# Mutating a minibinder against a DUF5655 protein

The target was a DUF5655 domain-containing protein from Alphaproteobacteria.

Target sequence: MALSPEEMDAAVLANLHARTGRSTEDWLDLIAAAGPFAKPGEAVAWLKTQYQLGHVTAQILVRHFNKRAAPRVAAVTTQEVLGQAGAARLDQLLDRLGQDVPNVQVFVRQTYVGIGTSRQFGVAVRPKSGPALLWLALVAQDRSQSPLPTAPKLGGSDRFTLLLAVSEDDDLARIVAHLRAAALAGR

Starting binder: DDDDDDEDFKPFTSDDLRDIFQEAIENMLEDFEGDEDLVEIYIRSKIKDYLILYKGYSDEAAERLVEKNKKDIRKGVRRLFKKLRR

All structures and binding effects here were computed rather than measured, so they may be mistaken.

## Design 1: Y54M

Introducing Y54M brought a large improvement in predicted binding. On the binder's third helix, methionine lay against target G41, V44 and H55, just as tyrosine had. Those contacts don't explain the gain, though a slimmer, flexible side chain may have fitted better. This became the baseline, the best design so far and the parent of the next.

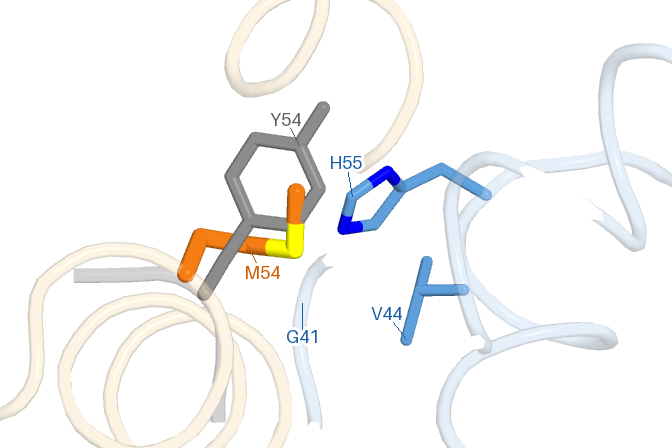
Y54M, with the old side chain in gray, the new one in orange, and target G41, V44 and H55 in blue. Throughout, dashed lines are the polar contacts of just the one model drawn; a bond that most other predictions lack is treated as absent in the text.

## Design 2: F32L+D49L

With F32L+D49L present, predicted binding appeared greatly diminished. Binder F32, on the second helix, had touched target L3, M8 and A11, while D49, on the third, had formed a salt bridge with target R63. The variant could not be placed reliably, and either mutation might have been responsible.

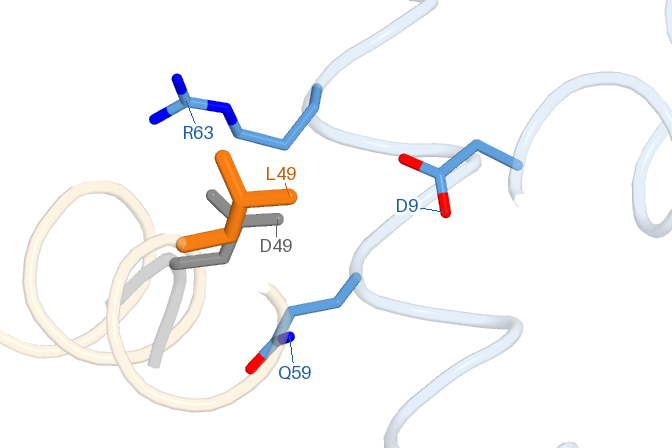
D49L beside target D9, Q59 and R63.

## Design 3: D1N+D49R

D1N+D49R, applied to the baseline, yielded a much looser predicted binder, with no dependable pose. Binder D1 had made no lasting contact, so suspicion fell on position 49, where arginine would have faced the like charge of target R63.

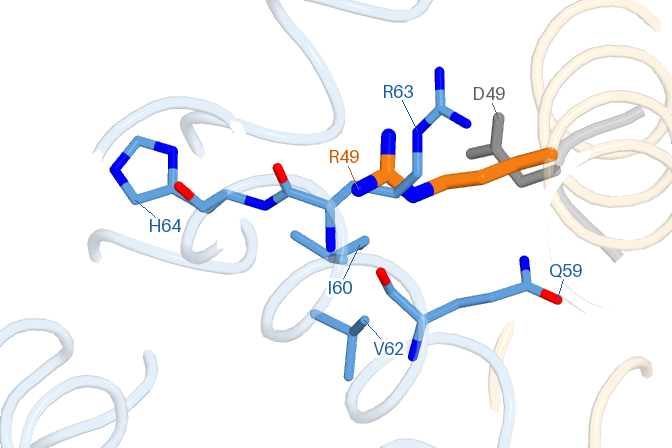
D49R near target Q59, I60 and R63.

## Design 4: D3F+D49L

For D3F+D49L, predicted affinity was similar to the baseline's, and neither mutation was kept. Binder position 3 stayed off the interface. In a shifted pose, L49 gave up the salt bridge but still leaned on target Q59 and R63. That bridge thus seemed dispensable, making F32L the likelier culprit in design 2.

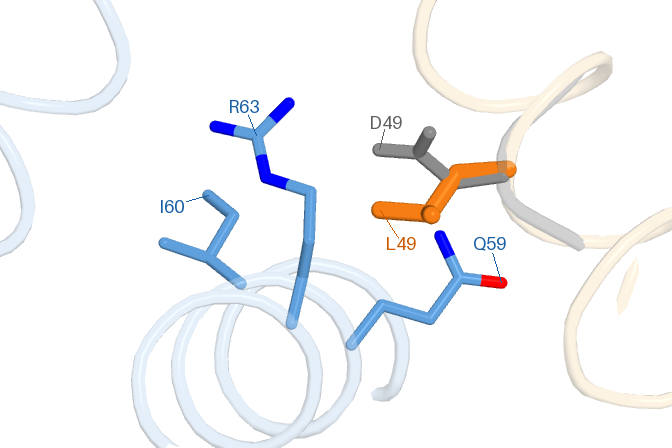
D49L with target Q59, I60 and R63.

## Design 5: K46E+R64D

Introducing K46E+R64D caused a steep decline in modelled binding. Binder K46, on the third helix, had paired with target D9. Glutamate turned that into a meeting of like charges, which its new salt bridge to target R63 may not have offset. The pose also moved and binder D64 grazed target G156 and S157, leaving the cause uncertain.

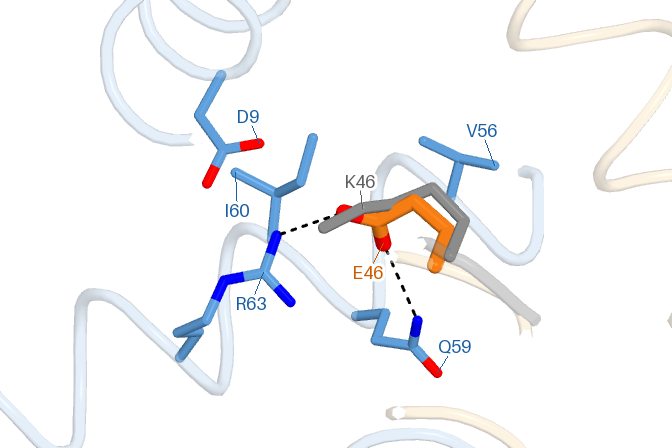
K46E among target D9, V56, Q59 and R63.

## Design 6: Y42W+M54N

In the presence of Y42W+M54N, computed binding appeared far weaker, and no trustworthy pose emerged. Binder Y42 had touched target P5, M8 and V56 and hydrogen-bonded to D9. Tryptophan may have been too bulky there, or the binder's polar N54 may have been a poor partner for target G41 and V44.

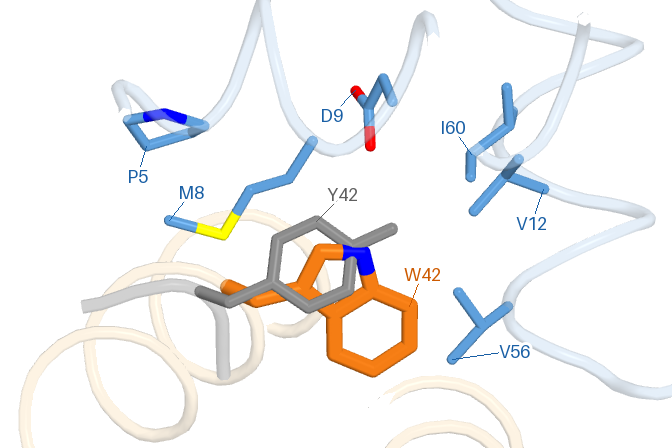
Y42W near target P5, M8, D9 and V56.

## Design 7: Y42F+E60A

Applying Y42F+E60A yielded a tighter predicted binder, and both mutations joined the baseline. Lacking the hydroxyl, binder F42 lost the hydrogen bond to target D9 and, as the pose shifted, settled among target M8, V12, V56 and I60. Binder M28 and F32 also reached target V12. A wholly nonpolar ring plausibly suited this greasy patch, although E60A, which removed a glancing contact with target R159, may have contributed.

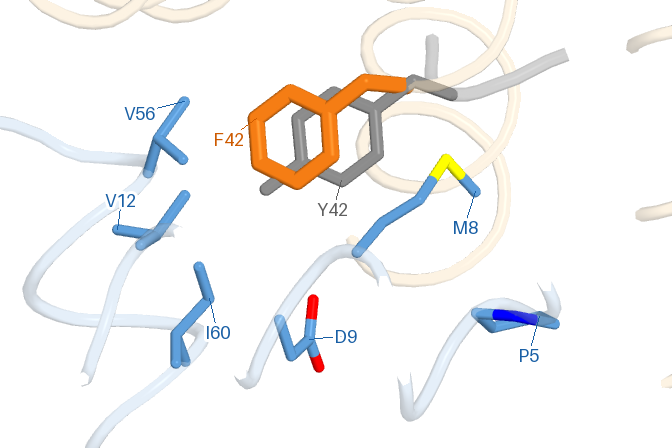
Y42F with target M8, D9, V12, V56 and I60.

## Design 8: D16S+D31A

The D16S+D31A variant had much lower predicted affinity than the baseline. On the binder's second helix, D16 had formed a salt bridge with target K48, and D31 had engaged target R19 and N15. Serine made no steady contact and alanine only brushed target A11, so losing either charged anchor could have mattered.

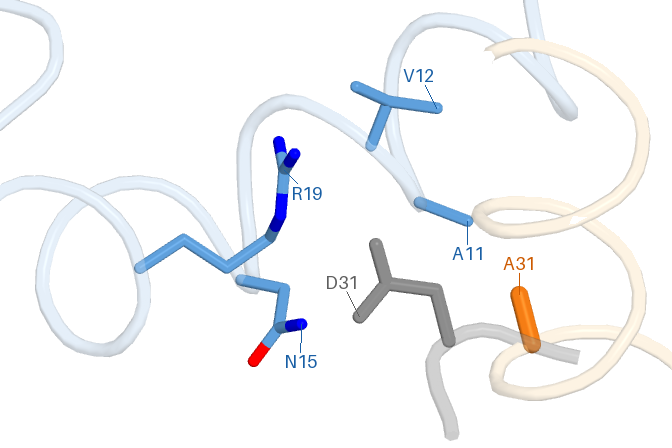
D31A beside target A11, V12, N15 and R19.

## Design 9: E23T+Y50V

Introducing E23T+Y50V gave a sharp drop in predicted binding and no reliable pose. Binder E23, on the second helix, had hydrogen-bonded to the backbone of target H55, V56 and T57 and to the T57 side chain. Threonine was probably too short to do the same. Binder Y50 had made a backbone hydrogen bond with target Q59, and valine, a poor helix former, may have added to the damage.

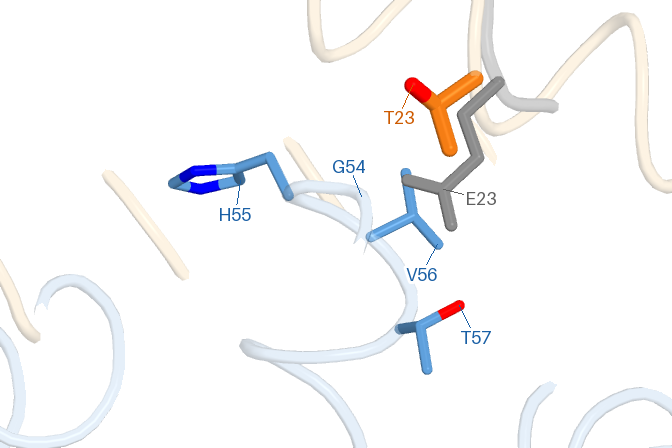
E23T next to target G54, H55, V56 and T57.

## Design 10: K46H

With K46H in place, modelled binding appeared diminished. Histidine kept lysine's contacts with target V56 and I60, but offered target D9 a hydrogen bond instead of a salt bridge. Together with design 5, this suggested that a positive charge was valuable here.

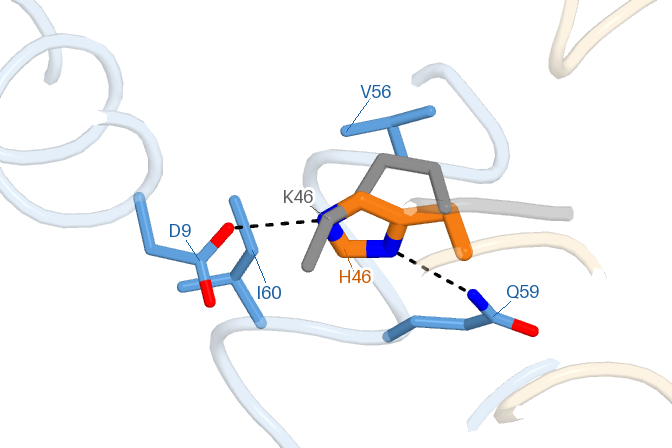
K46H with target D9, V56, Q59 and I60.

## Design 11: N27W

N27W yielded a binder predicted to be about equal to the baseline, and was not kept. Asparagine, on the second helix, had made a backbone hydrogen bond with target R19, whereas tryptophan spread over target V12, N15 and R19. Binder D31 meanwhile lost its hydrogen bond to target N15, so gains and losses may have cancelled.

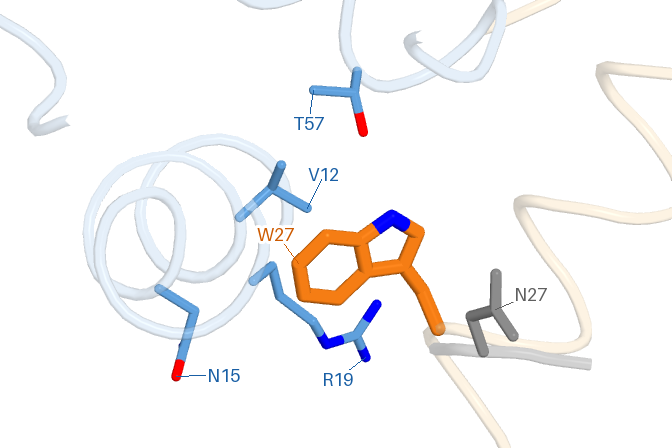
N27W near target V12, N15 and R19.

## Design 12: I41M

For I41M, expected affinity was similar, and the baseline stood. Isoleucine, on the binder's third helix, had rested against target M8, which methionine only skimmed. That contact apparently contributed little.

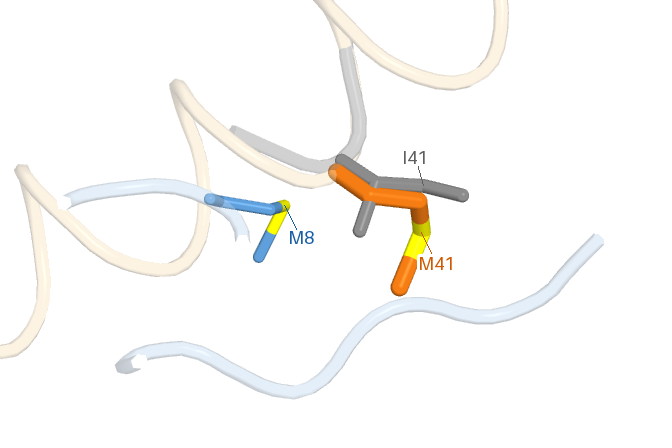
I41M beside target M8.

## Design 13: D16N+M28L

Introducing D16N+M28L led to a large decline in predicted binding. The binder's neutral N16 lost the salt bridge to target K48, echoing design 8. Leucine at 28 still touched target V56 but let go of V12, as did binder F32 and F42. The missing charge, the looser packing or both could have been responsible.

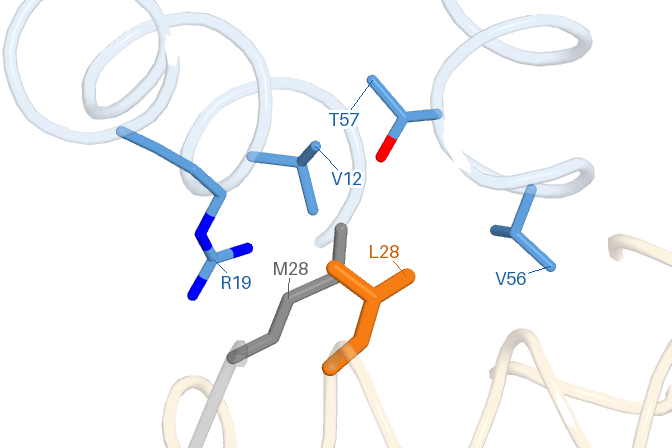
M28L with target V12, R19, V56 and T57.

## Design 14: L53H+M54I

In the presence of L53H+M54I, computed binding appeared greatly reduced, with no credible pose. Binder L53 had lain against target P40, Q59 and R63, and binder M54 against target G41, V44 and H55. Histidine's ring or isoleucine's branched shape may have fitted poorly, but neither was tested alone.

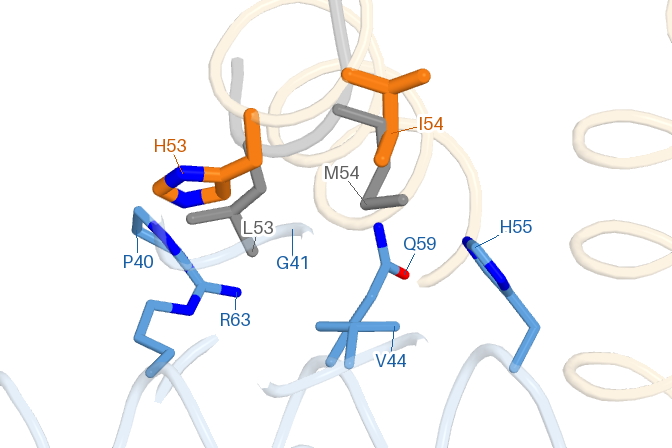
L53H+M54I among target P40, G41, V44, H55, Q59 and R63.

## Design 15: E23P

E23P, applied alone, yielded a far looser predicted binder that could not be placed with confidence. Proline lacks the carboxylate that had gripped the backbone of target H55, V56 and T57, and it probably distorted the binder's helix too.

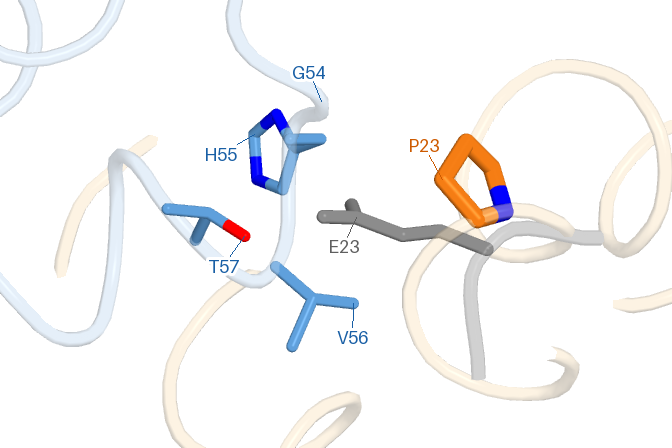
E23P beside target G54, H55, V56 and T57.

## Design 16: S45H+L53D

The S45H+L53D variant had higher predicted affinity and became the baseline. Binder D53 kept leucine's contact with target P40 while adding a hydrogen bond to target Q59 and a salt bridge to R63. On the same helix, binder H45 rested on target P5, which serine had scarcely reached. Charge pairing and fuller packing may both have helped.

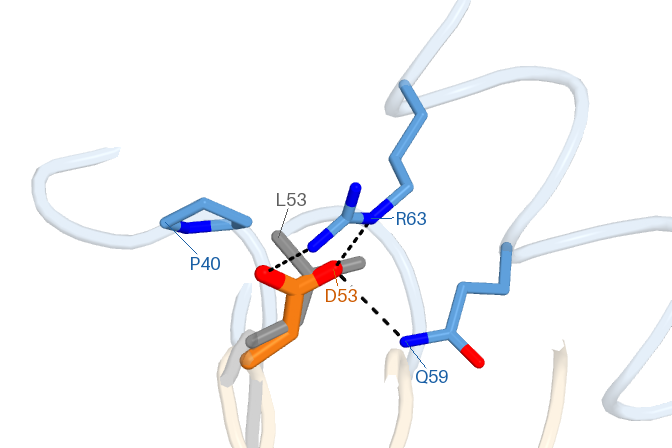
L53D with target P40, Q59 and R63.

## Design 17: D31L+L38M

Introducing D31L+L38M brought a decline in predicted binding, so the baseline stayed. Binder L31 touched target A11, V12 and N15 but lost aspartate's bonds to target N15 and R19. Binder position 38 switched from target M8 to L3. As in design 8, the lost acid was a plausible but unproven cause.

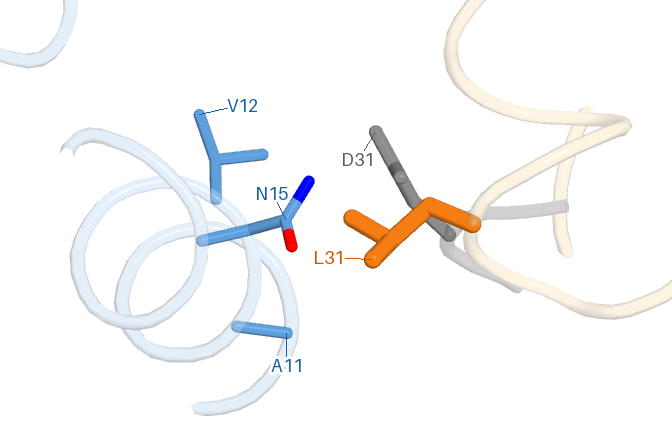
D31L near target A11, V12 and N15.

## The final design: Y42F+S45H+L53D+Y54M+E60A

Design 16 was the best overall, with a confidently modelled interface and far better predicted binding than the starting binder.

Final sequence: DDDDDDEDFKPFTSDDLRDIFQEAIENMLEDFEGDEDLVEIFIRHKIKDYLIDMKGYSDAAAERLVEKNKKDIRKGVRRLFKKLRR

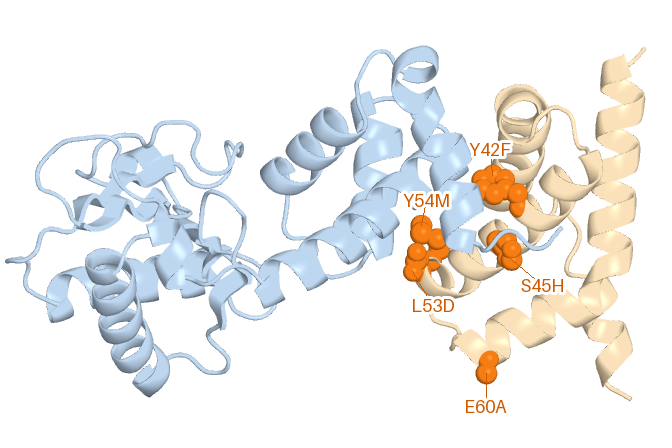
The final complex, with the target in pale blue, the binder in pale orange and the mutated side chains as orange spheres.

## What this target wants from a binder

The predictions favored a nonpolar center, with binder M28, F32 and F42 covering the patch formed by target M8, V12, V56 and I60. They also favored flexible methionine over tyrosine at binder position 54, against target G41, V44 and H55, the only gain traced to a single mutation.

Around that center, they favored charged partners: binder E23 for the target backbone at H55 to T57, D16 for target K48, D31 for target N15 and R19, and K46 for target D9. Binder D53 near target R63 did well together with H45 on target P5. Much of this evidence came from paired mutations, so individual roles remained inferences.

Binder positions 27, 41 and 49 tolerated tryptophan, methionine and leucine, respectively, without benefit. The predictions argued against removing the charges at binder positions 16, 23, 31 or 46 and, more tentatively, against leucine at 32, tryptophan at 42, arginine at 49, and asparagine or isoleucine at 54.